Mutations in a minibinder against human NUDT17

The target is the Nudix hydrolase domain of the human m7GpppN-mRNA hydrolase NUDT17. Every structure and binding outcome here comes from computation, not experiment.

Target sequence: GVDLGVAVILQSSDKTVLLTRRARTLSVSPNLWVPPGGHVELEEELLDGGLRELWEESGLHLPQGQFSWVPLGLWESAYPPRLSWGLPKYHHIVLYLLVISQESQQQLQARIQPNPNEVSALMWLTPDVAAAVAAAEDGTETPGLLP

Starting design: EELILLVIFNDEGKTLEEVAKEIIKKLVKKYKADKPKVETKYKKVGDTEVAISYIDLFDKNGNLIRKFMNILFYDEEDKVFYQFLLSN

Co-folded model of the target and the binder:
Amino acid sequence: GVDLGVAVILQSSDKTVLLTRRARTLSVSPNLWVPPGGHVELEEELLDGGLRELWEESGLHLPQGQFSWVPLGLWESAYPPRLSWGLPKYHHIVLYLLVISQESQQQLQARIQPNPNEVSALMWLTPDVAAAVAAAEDGTETPGLLP
Amino acid sequence: EELILLVIFNDEGKTLEEVAKEIIKKLVKKYKADKPKVETKYKKVGDTEVAISYIDLFDKNGNLIRKFMNILFYDEEDKVFYQFLLSN
């Protein structure tokens, strides 16, 4: 079958980006920082799905009229090879959305209630945080493309 | 195999298009690819500029090595880029 997902890159008014760290019990990328997201439900609009996943993972409800958004692009994570074991078990298509809030990081953070069944941590990506994360992972790696 | 890189870096006086092209060149070098197949789309939301690149890398024999989606945001106020790189 085909699975449709959505990922929300939430940017605060002071230009920070919300990331989540998947809980260890999840089967996909358990130790990576990712934007909030998940499967789009039947008959659910893409933005509604993204906002629902944001709420489920972080507890955030974005007030209508206090954000703007745009779709960025689709990522397909499965091959449809006819030569493999029958058909692929499934295809994952994820739509990445940029959602820009009129609220600051501090205002949004005050309303965050992480869901431990979905995420092990939440953080706001800033220039200072990104530099610290890159240094910790690689020791001396500078911004740009990392291996 | 989805998101593999999240970074923030200073623009160093470069444009979104210049940085997007430099990222492709770095991927080509890192994976020792021969010629990439690249499609980049640009969007703007408020003051935020975005480049979305779909990148296929091939070896010298024409075999697909890697596929990437690179999302690059430019924050003009702080003069920094945010990069999200996805790979198969």

The 88-residue binder lays its beta strands against the target's. Binder Met69, Ile71, Phe73 and Leu86 cover a largely nonpolar surface that includes target Leu72, Trp75, Tyr96 and Leu98. Binder Lys43, Tyr54 and Tyr82 hydrogen-bond to the target's backbone, and Thr48 to target Gln11. Each variant mutates the parent sequence, meaning the best binder so far, and is compared with it.

1. Methionine 69 to isoleucine changes a residue lying against target Gly73, Leu74, Trp75 and Tyr96. The variant is predicted to bind more weakly and is dropped. It has no reliable pose, but a side chain branching next to the backbone may fit this patch poorly.

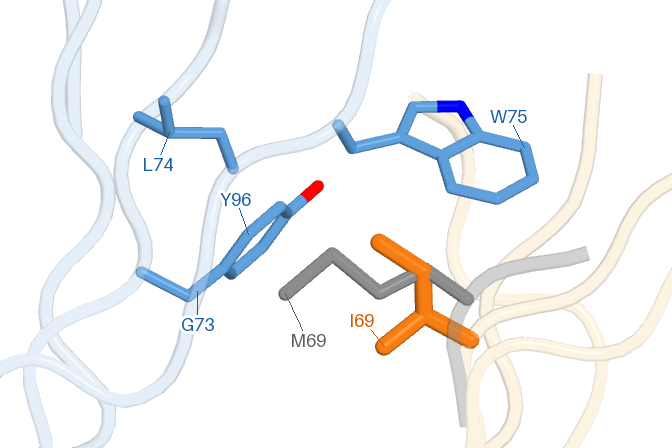
Methionine 69 to isoleucine, with the old side chain gray, the new one orange, and target Gly73, Leu74, Trp75 and Tyr96 blue. Each close-up shows one of several predicted models, with close polar atoms joined by dashes; a bond that most other predictions lack is treated as absent in the text.

2. Phenylalanine 9 to valine, glutamine 83 to serine and asparagine 88 to serine come together. Only Asn88 has a steady partner, target Trp75. The prediction is about level, so the parent sequence stays. The variant's placement is too uncertain to interpret.

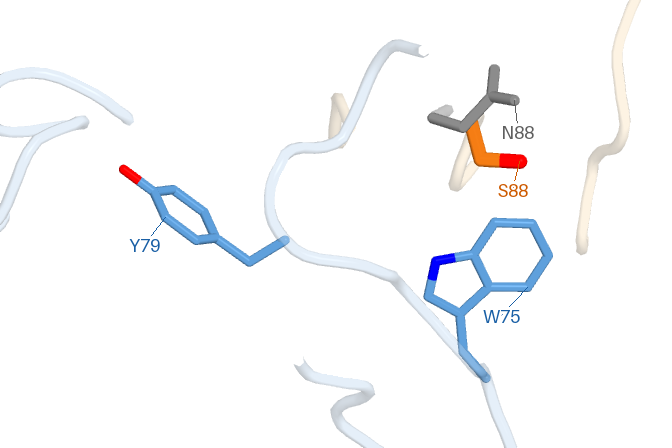
Asparagine 88 to serine, near target Trp75 and Tyr79.

3. This variant combines isoleucine 4 to leucine, leucine 6 to arginine and valine 45 to leucine. Ile4 has no steady contact, Leu6 touches target Leu19, and Val45 meets target Val70, Leu98 and Ile100. The modelled interface improves greatly, and all three mutations are carried forward. Leu45 keeps valine's partners and adds target Ser68 and Trp69, while Leu4 and Arg6 make no lasting contact. The binder shifts, bringing its Leu5 onto target Leu19 and Trp33 and its Val7 onto target Leu125, as its Ile8 loses contacts. Leucine's longer reach at 45 may help, but no mutation is isolated.

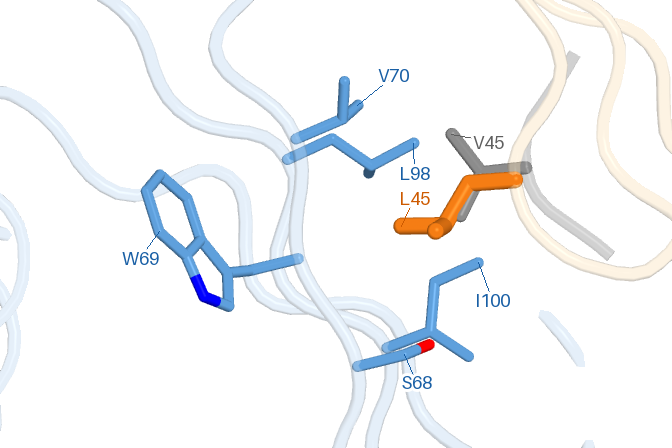
Valine 45 to leucine, with target Ser68, Trp69, Val70, Leu98 and Ile100.

4. Valine 7 to phenylalanine enlarges a side chain touching target Leu125 and Ala130. It comes out far behind in the prediction. The ring adds target Thr126 and Pro127, but binder Leu5, Val80 and Phe84 lose contacts, suggesting that its bulk disturbs the surrounding fit.

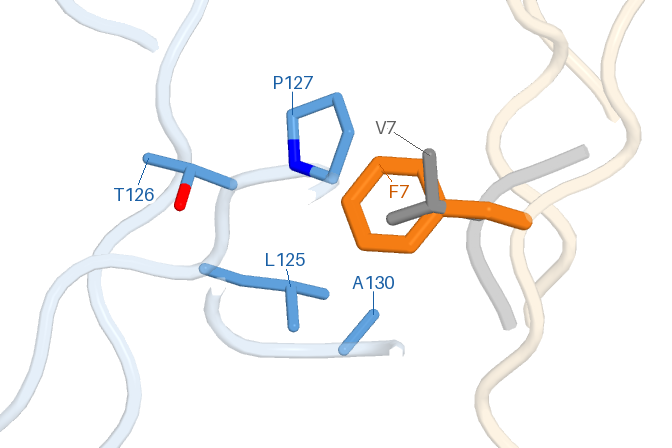
Valine 7 to phenylalanine, beside target Leu125, Thr126, Pro127 and Ala130.

5. Leucine 5 to tryptophan, aspartate 78 to isoleucine and tyrosine 82 to serine alter residues touching, respectively, target Leu19 and Trp33, Pro127, and Val17 and Leu125. By the model, this variant is much less likely to bind. Trp5 meets target Leu19, Pro35 and Leu125 and hydrogen-bonds to the Trp33 backbone. Ile78 stays on target Pro127, while Ser82 has no steady partner. Losing the tyrosine ring may be costly, though the other mutations could contribute.

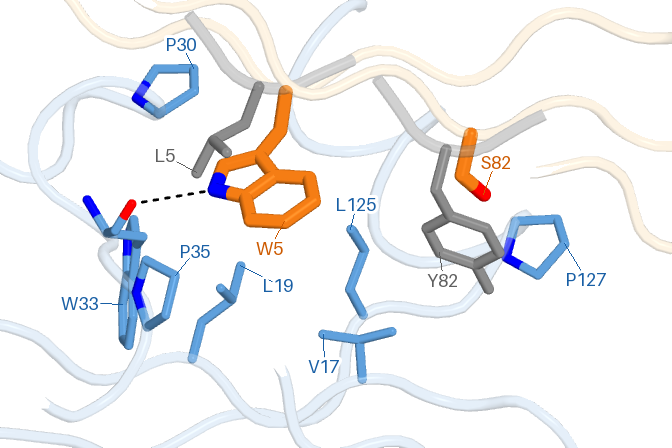
Leucine 5 to tryptophan and tyrosine 82 to serine, among target Val17, Leu19, Trp33, Pro35 and Leu125.

6. Glutamate 1 to serine replaces a hydrogen-bond partner of target Ser77. The variant comes out slightly ahead in the prediction and becomes the parent sequence. Ser1 hydrogen-bonds to target Trp75, and binder Asn88 to the backbone of target Glu76. These bonds at the chain ends may offer a small benefit, as might removing the charge.

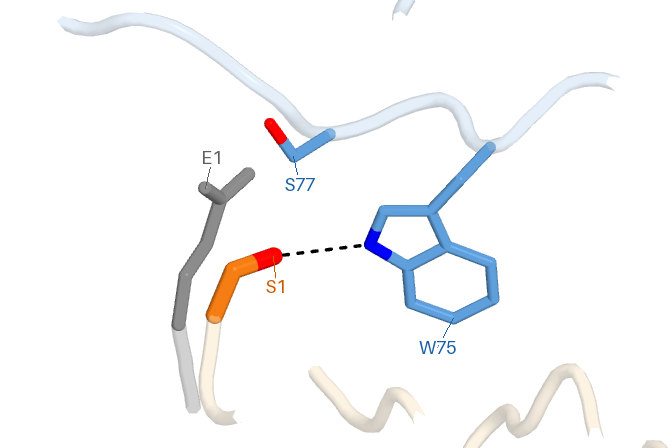
Glutamate 1 to serine, with target Trp75 and Ser77.

7. Tyrosine 54 to isoleucine joins methionine 69 to glutamine and isoleucine 71 to leucine. Tyr54 hydrogen-bonds to the backbone of target Leu74, Met69 covers the patch around target Trp75, and Ile71 touches target Leu72 and Tyr96. Predicted binding is much weaker, with no dependable pose. Removing the hydroxyl and putting a polar amide on a nonpolar patch are both plausible causes.

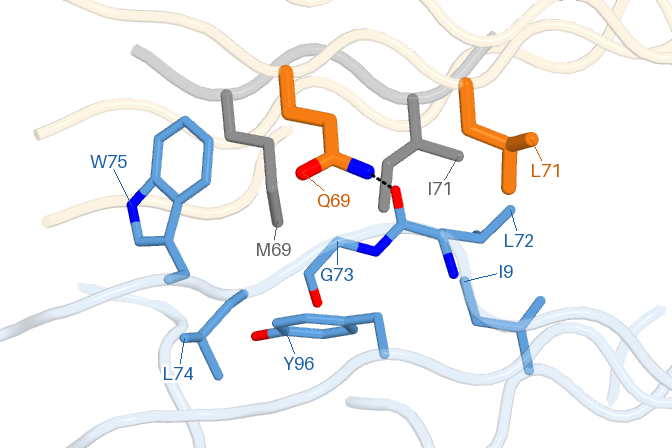
Methionine 69 to glutamine and isoleucine 71 to leucine, near target Leu72, Trp75 and Tyr96.

8. Threonine 48 to aspartate puts a charge where a hydroxyl hydrogen-bonds to target Gln11. The modelled interface deteriorates sharply. Asp48 forms a salt bridge with target Lys15 and touches target Ile100, but the Gln11 bond disappears and binder Leu45 leaves target Val70. The charge pair apparently cannot replace what threonine provides.

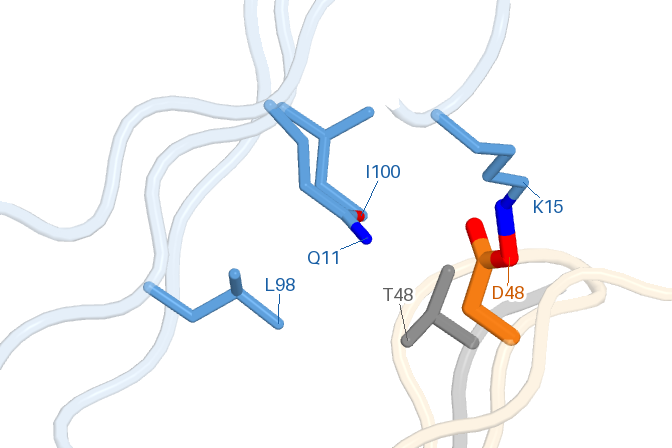
Threonine 48 to aspartate, among target Gln11, Lys15, Leu98 and Ile100.

9. Serine 1 to glycine, threonine 48 to valine and isoleucine 52 to valine change partners of target Trp75, Gln11 and Leu72, respectively. The variant falls far behind in the prediction. Val52 still reaches target Leu72 and Val48 touches target Ile100, but the hydrogen bonds from binder positions 1 and 48 are gone. Their loss may matter, although the effects cannot be separated here.

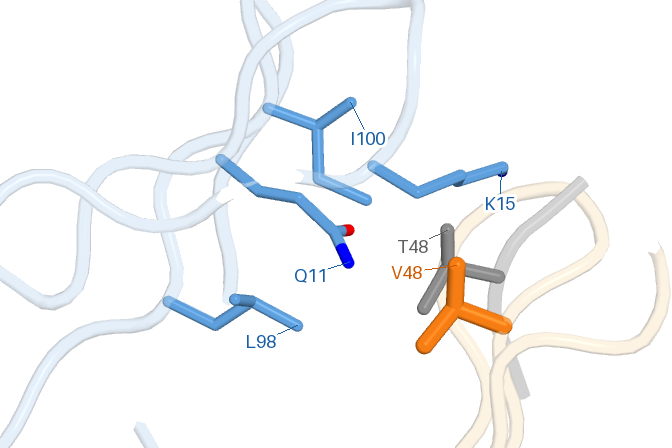
Threonine 48 to valine, with target Gln11, Lys15, Leu98 and Ile100.

10. Next come methionine 69 to asparagine, tyrosine 82 to isoleucine and leucine 86 to isoleucine. Met69 and Leu86 share target Trp75 and Tyr96, while Tyr82 rests on target Leu125. Binding is much less likely, by the model, and the pose is uncertain. A short polar residue and altered branching may suit these surfaces poorly.

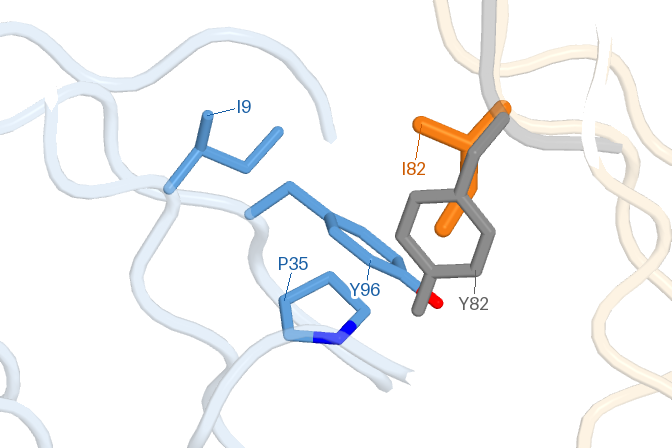
Tyrosine 82 to isoleucine, with the old binder laid onto the new pose, near target Ile9, Pro35 and Tyr96.

11. Threonine 48 to valine, now alone, changes the partner of target Gln11. The variant is predicted to bind far more weakly. Val48 touches target Ile100 but loses the hydrogen bond, and contacts shift elsewhere. Valine has nearly threonine's shape, with a methyl replacing the hydroxyl, so the comparison points to the hydroxyl as the important feature.

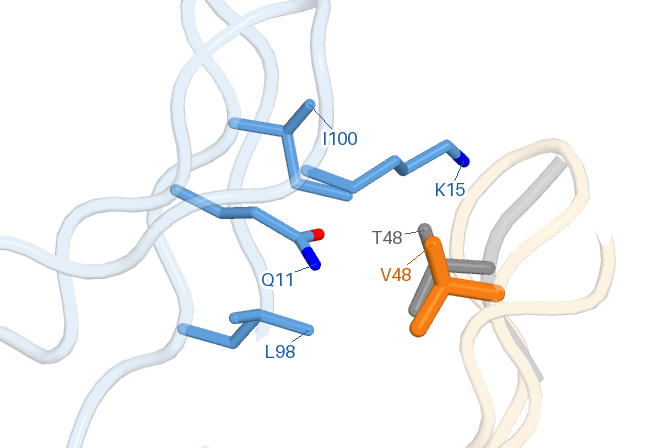
Threonine 48 to valine, beside target Gln11, Lys15, Leu98 and Ile100.

12. Tyrosine 82 to valine shrinks a residue resting on target Leu125. The modelled interface deteriorates. Val82 only grazes that leucine, and binder Val80 loses target Pro127. Valine is probably too short to fill the ring's space.

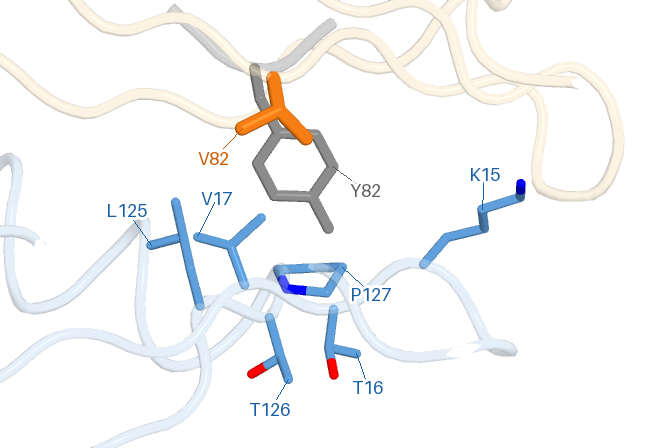
Tyrosine 82 to valine, near target Val17, Leu125 and Pro127.

13. Arginine 6 to lysine keeps the positive charge at a position with no steady target partner. Predicted binding is essentially unchanged, and arginine stays. Lys6 also makes no lasting contact, which may explain the tolerance. The hydrogen bonds from binder Ser1 and Asn88 disappear, suggesting that they count for little.

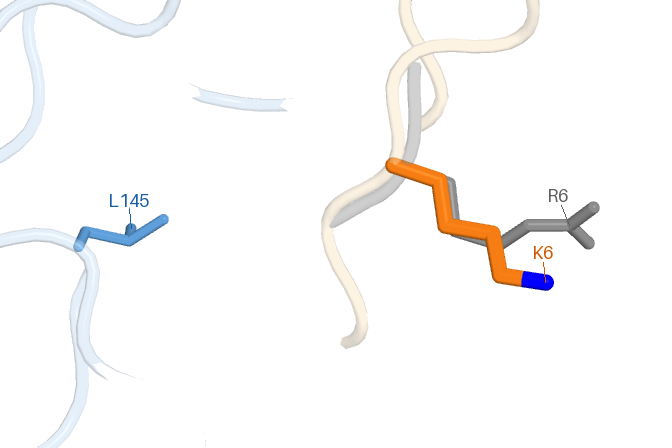
Arginine 6 to lysine, with target Leu145.

14. Lysine 30 to histidine, aspartate 47 to glutamate and phenylalanine 73 to asparagine are combined. Lys30, in a helix, has no regular contact, Asp47 brushes target Lys15 from a loop, and Phe73 lies on target Ile9 and Val17. The variant comes out far behind in the prediction and cannot be placed reliably. Polar Asn73 facing nonpolar residues is a possible cause, though it is not tested alone.

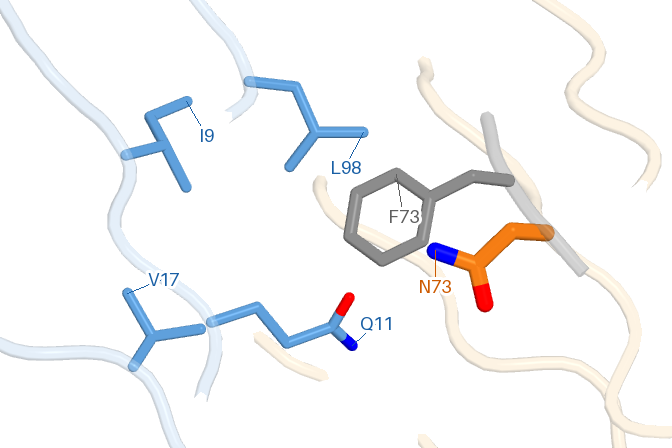
Phenylalanine 73 to asparagine, among target Ile9, Gln11, Val17 and Leu98.

15. Isoleucine 71 to leucine moves a branch in the side chain touching target Leu72 and Tyr96. The prediction holds about level, and isoleucine stays. Leu71 keeps both partners, so either shape seems to fit. This suggests that the other mutations in variant 7 account for its decline.

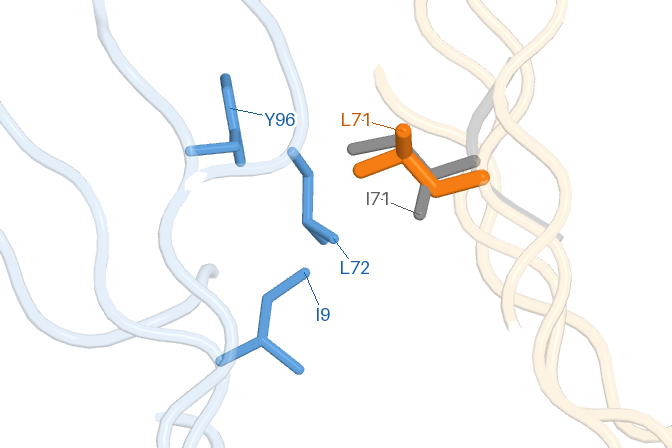
Isoleucine 71 to leucine, with target Ile9, Leu72 and Tyr96.

16. Methionine 69 to leucine alters the contact with target Gly73, Leu74, Trp75 and Tyr96. The variant is about as likely to bind, by the model, and methionine is retained. Leu69 keeps only target Trp75. Alongside variant 1, this suggests that a nonpolar side chain suffices if it does not branch next to the backbone, though the parent sequences differ.

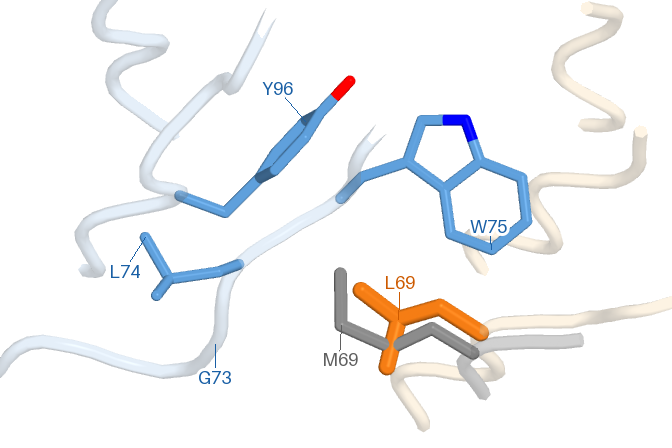
Methionine 69 to leucine, beside target Gly73, Leu74, Trp75 and Tyr96.

17. Phenylalanine 73 to leucine replaces the ring lying on target Ile9 and Val17. The variant is predicted to bind more tightly and becomes the parent sequence. Leu73 meets target Leu98 instead, while binder Phe84 takes up target Val17 and binder Thr48 settles against target Gln11. A smaller, still nonpolar residue may let its neighbours sit closer.

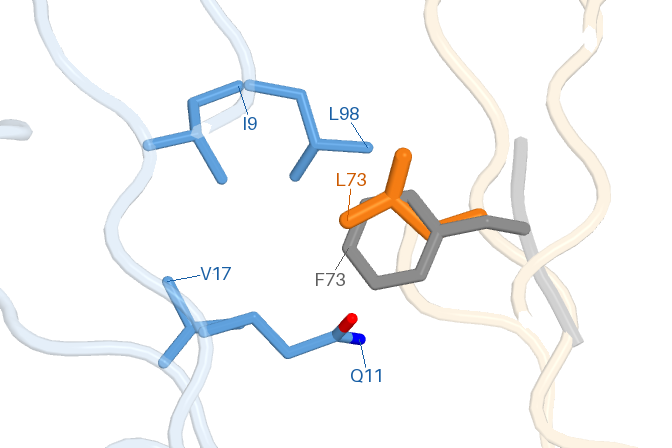
Phenylalanine 73 to leucine, among target Ile9, Gln11, Val17 and Leu98.

18. Valine 50 to methionine lengthens a residue that just reaches target Leu72 and Leu98. The prediction hardly moves, so valine stays. Met50 lies against both and against target Val70, but binder Leu45 loses target Leu98 and binder Thr48 sits less snugly on target Gln11. The gains and losses may cancel.

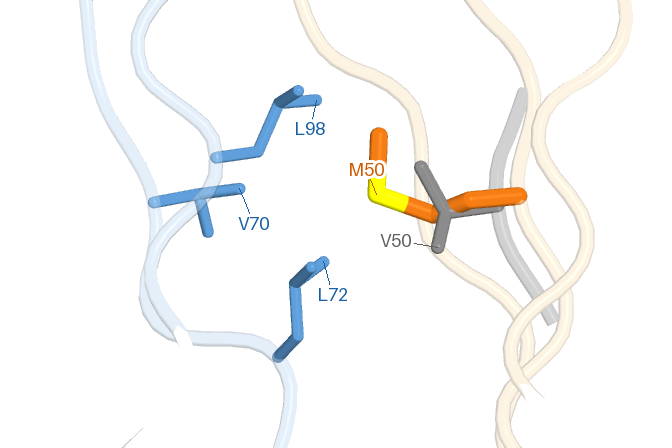
Valine 50 to methionine, with target Val70, Leu72 and Leu98.

The best design overall is variant 17, which is predicted to bind far more tightly than the start and has a confidently modelled interface. It carries glutamate 1 to serine, isoleucine 4 to leucine, leucine 6 to arginine, valine 45 to leucine and phenylalanine 73 to leucine.

Final design: SELLLRVIFNDEGKTLEEVAKEIIKKLVKKYKADKPKVETKYKKLGDTEVAISYIDLFDKNGNLIRKFMNILLYDEEDKVFYQFLLSN

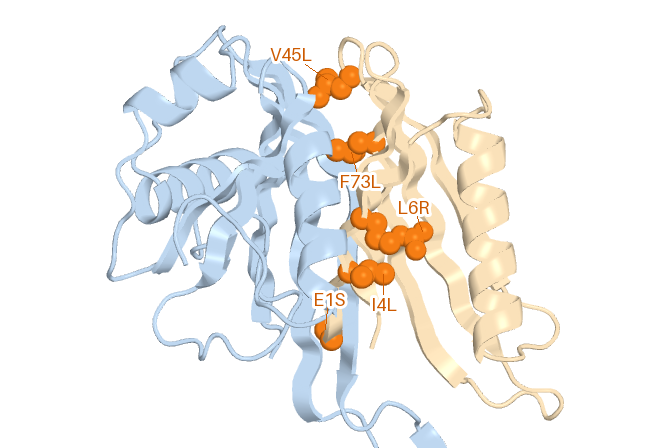
The final complex, with the target pale blue, the binder pale orange and the side chains that differ from the start as orange spheres.

Against this target, the predictions favor a sheet of mostly medium-sized nonpolar side chains. On the binder, that means methionine or leucine at 69 against target Trp75, isoleucine or leucine at 71 against target Leu72 and Tyr96, and leucine at 73 against target Leu98. Leucine at 45 covers the area around target Val70, although its benefit is seen only alongside other mutations. Near target Leu125, the model prefers a small valine at binder position 7 and a tyrosine ring at 82.

Among polar contacts, the clearest predicted preference is for binder Thr48 bonding to target Gln11. Binder Lys43 and Tyr54 also bond to the target's backbone, but neither is tested alone, and serine at 1 helps only slightly. The predictions argue against valine or aspartate at 48, phenylalanine at 7, small residues at 82 and isoleucine at 69, and less certainly against polar residues at 69 and 73. Extra contacts from a larger side chain bring no predicted gain here when its neighbours lose theirs.